The target was enamine/imine deaminase.

Target sequence: MSDFSIVLTKDAPAPVGPYSQAIKTPSAIYCSGQIPLTPEGTLLEGTIGELTEQCCKNLSAVLKEAGSSIQKVVKVNIFLASMDDFAAMNVEYEKWFTHKPARSCVAVKTLPKNVTVEIEAIALP

Starting nanobody, numbered sequentially along the chain: EVQLVESGGGLVKPGGSLRLSCAASGFTFSYYTMAWFRQAPGKEREFVSKIFRKGLTYYADSVKGRFTISRDNAKNSLYLQMNSLRAEDTAVYYCARREMEPDKIRSIWGQGTLVTVSS

In silico complex, binder last:
Amino acid sequence: MSDFSIVLTKDAPAPVGPYSQAIKTPSAIYCSGQIPLTPEGTLLEGTIGELTEQCCKNLSAVLKEAGSSIQKVVKVNIFLASMDDFAAMNVEYEKWFTHKPARSCVAVKTLPKNVTVEIEAIALP
Amino acid sequence: EVQLVESGGGLVKPGGSLRLSCAASGFTFSYYTMAWFRQAPGKEREFVSKIFRKGLTYYADSVKGRFTISRDNAKNSLYLQMNSLRAEDTAVYYCARREMEPDKIRSIWGQGTLVTVSS
């Protein structure tokens, strides 16, 4: 018997390593971090706002498959290549997370595939 | 298969105008930054203009104020309106789909369309 289920949708980038797009438990949905990949698996060139938008689109697709939504997210972690992008990232971010969930945002040395933004989320079922 | 097909090139006198088109297929056009590059004989391919998926544009200094890039996501098409053409604008013009690799920007190219500006 499993206390969790694996979430997978073609509307978000396919996992290419040892992780799931999300894990759904009775109390919470734990989404893997999303980088600005298209569902086709291509990294976008774009403004930080467009890159943030793609991360949010990917999270939204994963949450929808899990039976949830962005509006049920309670915790977000945002990883940036530089805090110089913080304000521009926020402009796009706030369009998606209008309910203001708990959040951490930090700059990191390197992100996967040398992207400039990665976003992960935890949501209620 | 990703395809980019340019059209609209031709011969035009200095001071004239041309409108280039690029028909895209085989991918979700609205996701991608698109660009125009050009290559004059004996020179390296150079950036002309790009347009992000939400419409923000950038231009090389040499064309700023004379060229206008636009896109129609419903028609999967990219455009370049070229006004006040000069002899130095003579080149093969390439449509490009822009994407990232881990350490560089990468382009998928069309076959190009020739623009000749001469008297």

All structures, and every gain or loss in binding, were predicted by computation, and none was checked by experiment.

## Round 1: R97L

The change R97L replaced Arg97 in the binder's CDR3, a residue that only grazed the target's Thr42. The variant was predicted to bind worse, and the starting design remained the incumbent. No reliable pose emerged. So slight a contact hardly explained the loss, and the arginine may instead have supported the loop's shape.

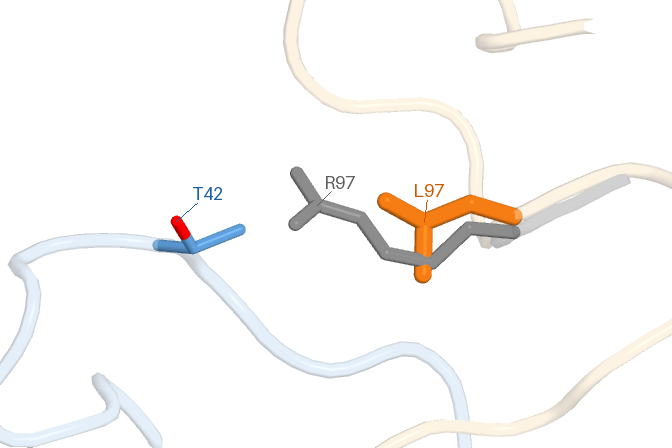
R97L is overlaid on the incumbent's pose near target Thr42, with the old side chain gray, the new one orange and target residues blue. Dashes in these pictures mark polar contacts in a single prediction; the text goes by what most predictions agree on, which may be fewer bonds.

## Round 2: K54H

Lys54 in CDR2, changed here to histidine, had formed salt bridges with the target's Glu53 and Glu92, close to the like-charged Lys95. It also lay against target Glu50 and hydrogen-bonded to it through the backbone. Predicted binding was worse, and the variant could not be placed with confidence. Histidine, shorter and mostly neutral, probably could not sustain the salt bridges.

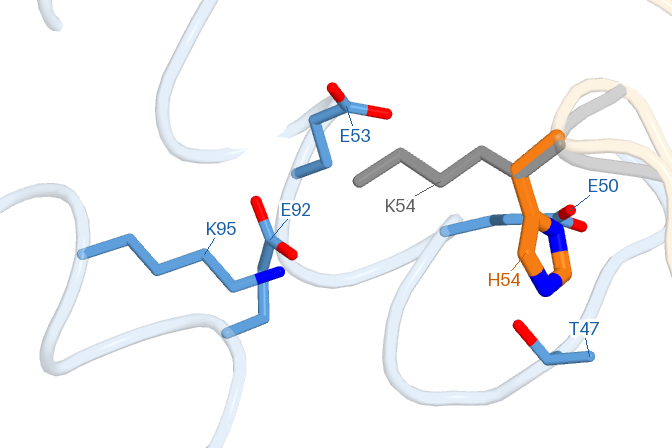
K54H is overlaid on the incumbent's pose beside target Glu50, Glu53, Glu92 and Lys95.

## Round 3: M100V

Met100 in CDR3 rested on the target's Leu43, Leu44 and Glu45, with a main-chain hydrogen bond to Leu43. With M100V, the binder was predicted to bind worse. Its pose was uncertain, but a short, branched valine may have fitted this target loop less well than a flexible methionine.

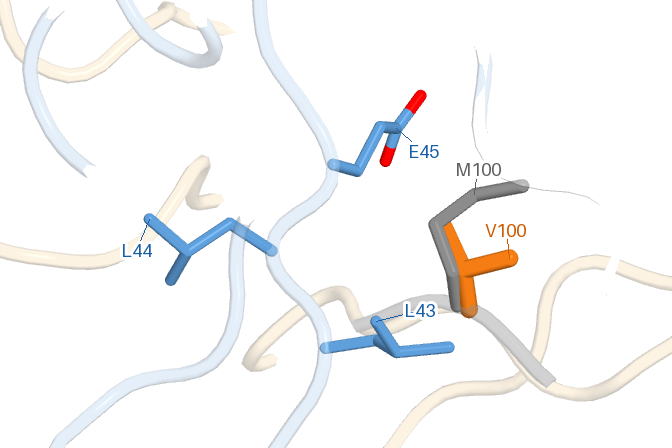
M100V is shown with target Leu43, Leu44 and Glu45.

## Round 4: Y32N

Y32N put a small amide in place of CDR1's Tyr32, which lay against the target's Thr38, Thr42 and Leu44 and hydrogen-bonded to its Glu40. The prediction was for worse binding, with no dependable pose. Asparagine can form hydrogen bonds, but it presumably could not replace the broad face of the ring.

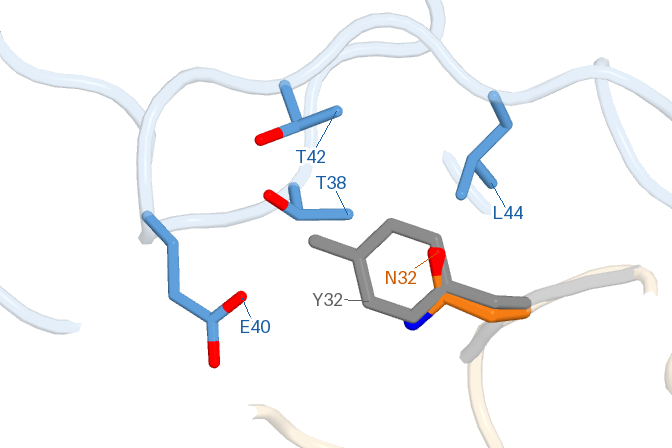
Y32N is overlaid on the incumbent's pose among target Thr38, Glu40, Thr42 and Leu44.

## Round 5: Y32Q

Y32Q placed a longer amide where the same tyrosine had met the target's Thr38, Glu40, Thr42 and Leu44. This variant too was predicted to bind worse, and its contacts remained unresolved. Together, the two amides suggested that the position needed aromatic bulk more than polarity.

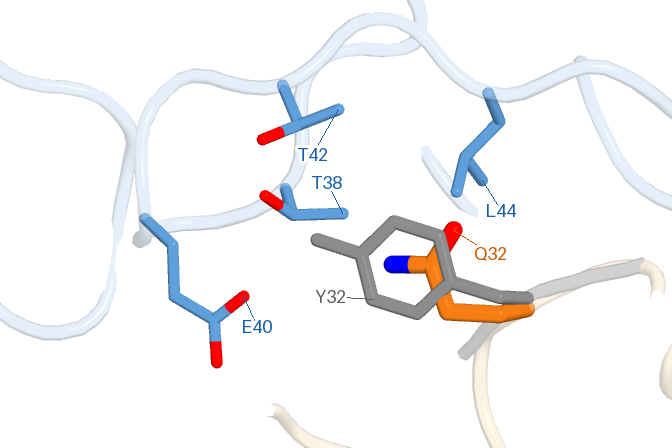
Y32Q is overlaid on the incumbent's pose among target Thr38, Glu40, Thr42 and Leu44.

## Round 6: M100I

M100I substituted isoleucine for the binder methionine that lay along target residues Leu43 to Glu45. Binding was again predicted to be worse, so the starting design stayed in place. No trustworthy pose was obtained. Isoleucine roughly matches methionine in size and is also hydrophobic, which pointed to shape as the likely difficulty.

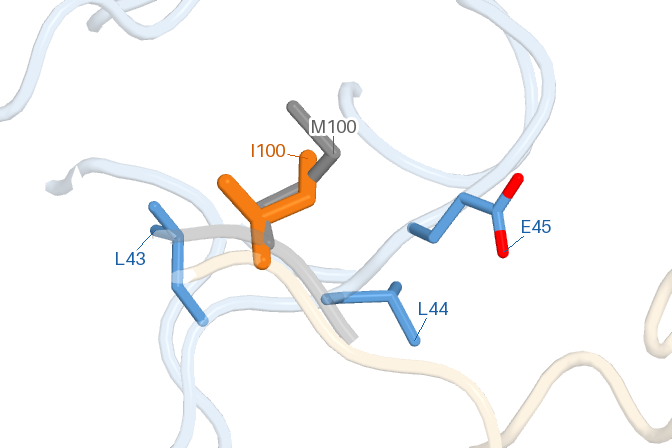
M100I is shown with target Leu43, Leu44 and Glu45.

## Round 7: I105P

Ile105 in CDR3, which leaned on the target's Glu45, was changed to proline. The variant was predicted to bind far better and became the incumbent. Pro105 only brushed Glu45, so direct contact did not explain the gain. Proline restricts the backbone, and it may have held CDR3 in a shape suited to the target.

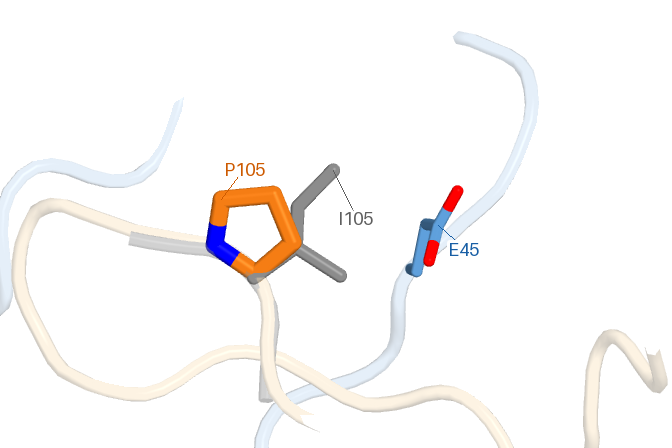
I105P is shown with target Glu45.

## Round 8: R53N

R53N altered Arg53 in CDR2, which faced a target helix. There it formed a salt bridge with Glu53, hydrogen-bonded to Glu50 and Gln54, and pressed against Glu50, with the positive Lys57 nearby. Compared with the new incumbent, the variant was predicted to bind far worse. It had no reliable pose, but asparagine probably lacked both the reach and the charge for this network.

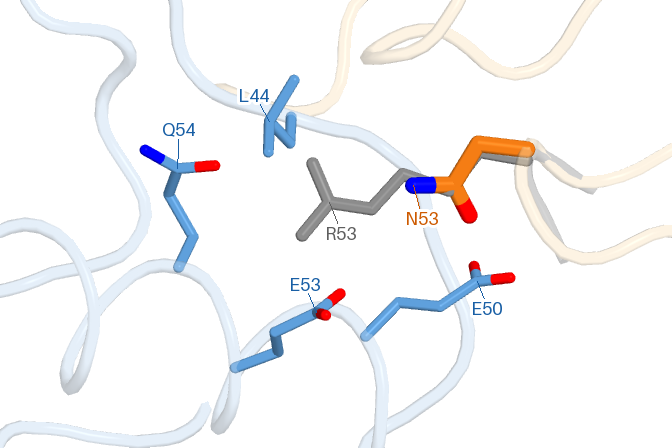
R53N is overlaid on the incumbent's pose beside target Leu44, Glu50, Glu53 and Gln54.

## Round 9: F52R

The ring of CDR2's Phe52 covered the target's Gly46, Thr47 and Glu50, and F52R exchanged it for arginine. Far worse binding was predicted, and the binder's placement became uncertain. Although target glutamates lay close by, a positive charge apparently could not substitute for a flat, nonpolar ring.

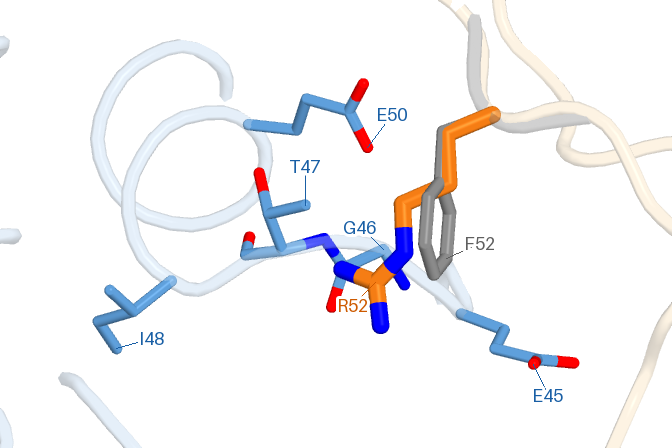
F52R is overlaid on the incumbent's pose near target Glu45, Gly46, Thr47 and Glu50.

## Round 10: F52Y

F52Y added a hydroxyl to the same ring over the target's Gly46, Thr47 and Glu50. This variant was also predicted to bind far worse, and no pose could be trusted. Aromatic character alone seemed insufficient: the site may have had no room for a longer side chain, or no partner for a buried polar tip.

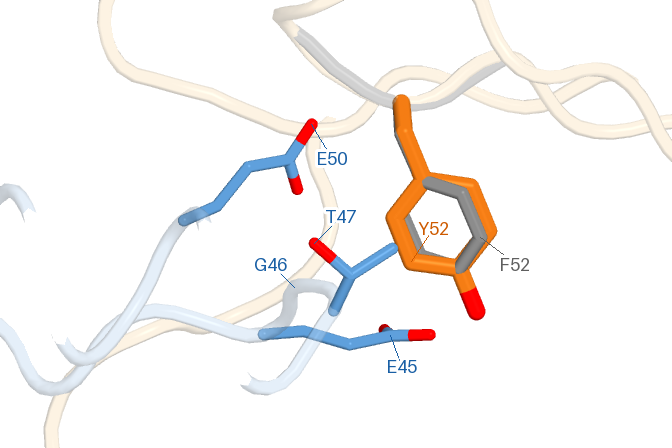
F52Y is overlaid on the incumbent's pose near target Glu45, Gly46, Thr47 and Glu50.

## Round 11: P102D

Pro102 in CDR3 sat against the target's Lys113 and was changed to aspartate. Predicted to bind better, the variant became the incumbent, now carrying P102D/I105P. Asp102 made only glancing contact with target Leu43 and Lys113, while the binder's Asp103 lost a hydrogen bond to target Asn114. These contacts did not account for the gain, though attraction to Lys113 or a freer backbone may have helped.

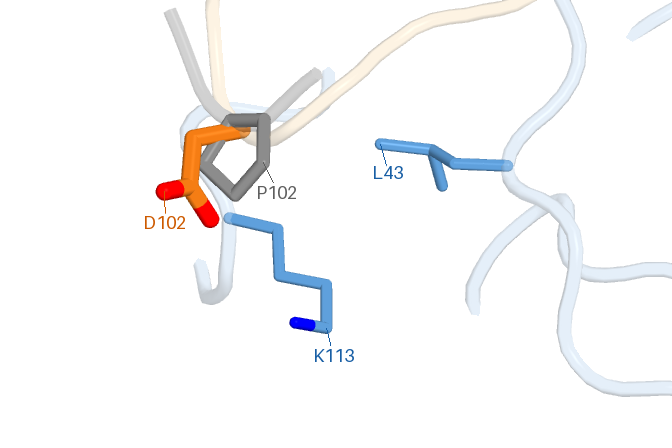
P102D is shown with target Leu43 and Lys113.

## Round 12: R97T

R97T put threonine in place of the binder's Arg97, which scarcely reached the target's Thr42. The variant was predicted to bind far worse than the incumbent and gave no dependable pose. With both a nonpolar and a small polar replacement disfavored, an indirect role for arginine seemed likely, perhaps in loop structure or overall charge.

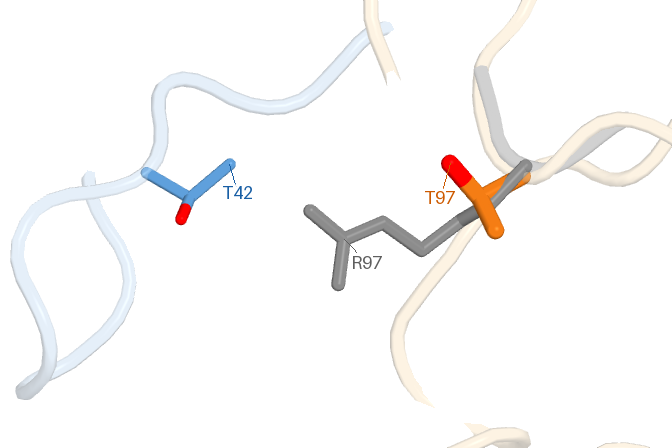
R97T is overlaid on the incumbent's pose near target Thr42.

## Round 13: M100Y

In the incumbent, Met100 touched the target's Leu43 and Glu45 and kept its main-chain bond to Leu43. Changing it to tyrosine made predicted binding far worse. Tyr100 retained those contacts, and the binder's Asp103 even regained its hydrogen bond to target Asn114, so the contacts offered no explanation. A rigid ring may have been harder to accommodate than a pliable chain.

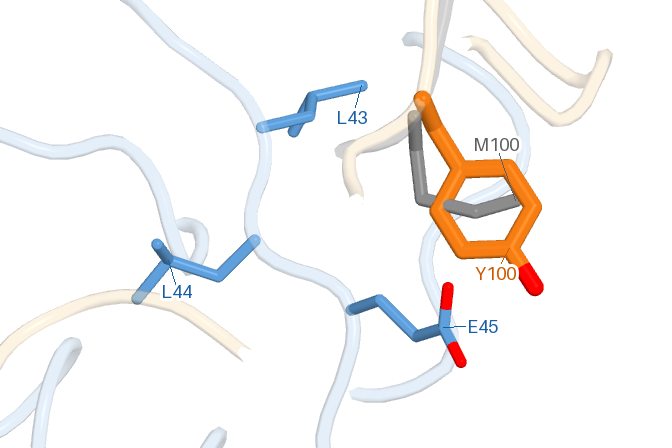
M100Y is shown with target Leu43, Leu44 and Glu45.

## Round 14: M100I

M100I was made again, now on the P102D/I105P incumbent, whose methionine met target Leu43 and Glu45. As before, it was predicted to bind worse. This time a pose was available, and Ile100 kept both the packing partners and the main-chain bond. Valine, isoleucine and tyrosine all lack methionine's unbranched flexibility, a plausible common cause.

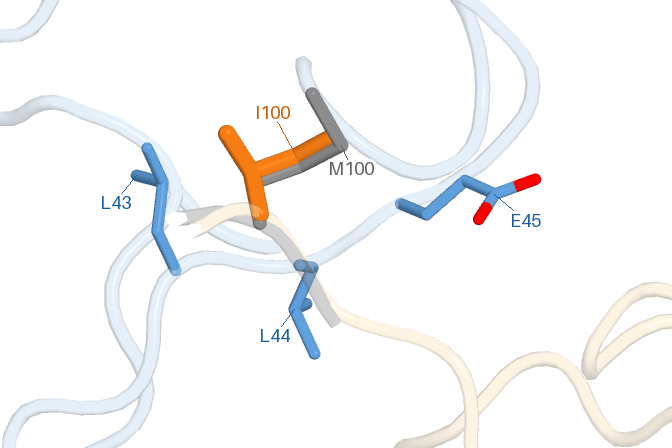
M100I is shown in the P102D/I105P background with target Leu43, Leu44 and Glu45.

## Round 15: R98N

Arg98 in CDR3, changed here to asparagine, had lain against the target's Glu45 and formed a salt bridge with it. The variant was predicted to bind far worse. Asn98 still reached Glu45 with a hydrogen bond, but a neutral amide seemed a poor substitute for the ion pair and the packing of a long side chain.

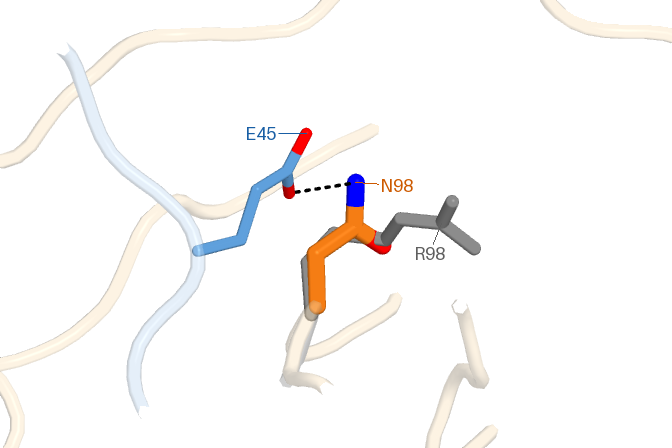
R98N is shown with target Glu45.

## Round 16: D103L

D103L replaced CDR3's Asp103, which rested against the target's Asn114. Worse binding was predicted, and the incumbent was kept. Leu103 touched the same residue, so the contacts left the loss unexplained. A bulkier, nonpolar group may have been ill suited to this polar target loop.

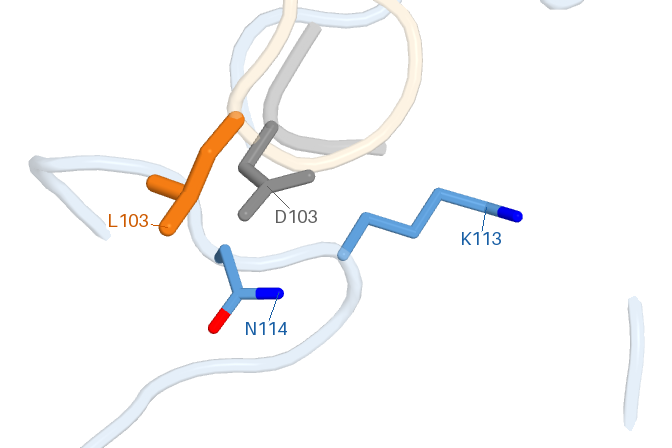
D103L is shown with target Lys113 and Asn114.

## Round 17: D103G

D103G removed the side chain with which the binder's Asp103 met the target's Asn114. The variant was predicted to bind better and became the incumbent. Gly103 formed a main-chain hydrogen bond with target Lys113. Elsewhere in the binder, Asp102 gained a hydrogen bond to target Asn114, and Met100 recovered its contact with target Leu44. Since leucine had also removed the charge, the benefit probably came from glycine's small size and backbone freedom, which could let CDR3 settle closer.

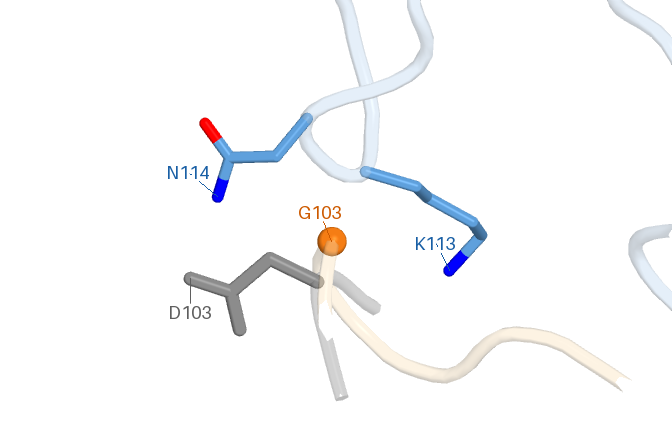
D103G is shown with target Lys113 and Asn114.

## What the predictions favored

The best design carried P102D/D103G/I105P and was predicted to bind far better than the start, with a confidently modelled interface.

Final sequence: EVQLVESGGGLVKPGGSLRLSCAASGFTFSYYTMAWFRQAPGKEREFVSKIFRKGLTYYADSVKGRFTISRDNAKNSLYLQMNSLRAEDTAVYYCARREMEDGKPRSIWGQGTLVTVSS

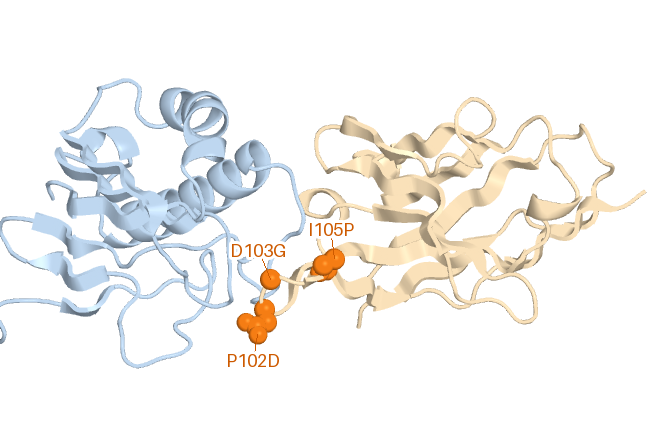
The final complex is shown with the target pale blue, the binder pale orange and the side chains changed by P102D/D103G/I105P as orange spheres.

The predictions favored positive side chains facing the target's glutamates: binder Lys50 and Arg98 at Glu45, and binder Arg53 and Lys54 at the helix bearing Glu50 and Glu53. They also favored closely matched packing along the target loop from Thr38 to Thr47, supplied by the binder's aromatic Tyr32, nonpolar Phe52 and flexible Met100. Its Tyr31, Thr33 and Glu99 contacted this loop too but, like Lys50, were never varied.

All the predicted gains arose in one stretch of CDR3, apparently more through loop shape than added bulk. The preferred residues were Pro105, Gly103 with its backbone bonded to target Lys113, and Asp102 bonded to target Asn114.

The binder changes to avoid were shorter, neutral residues at 53, 54, 97 and 98, amides at 32, polar-tipped side chains at 52, branched or aromatic ones at 100, and leucine at 103. Sparse contact did not make a position unimportant, since changes at both 97 and 105 had large effects on predicted binding.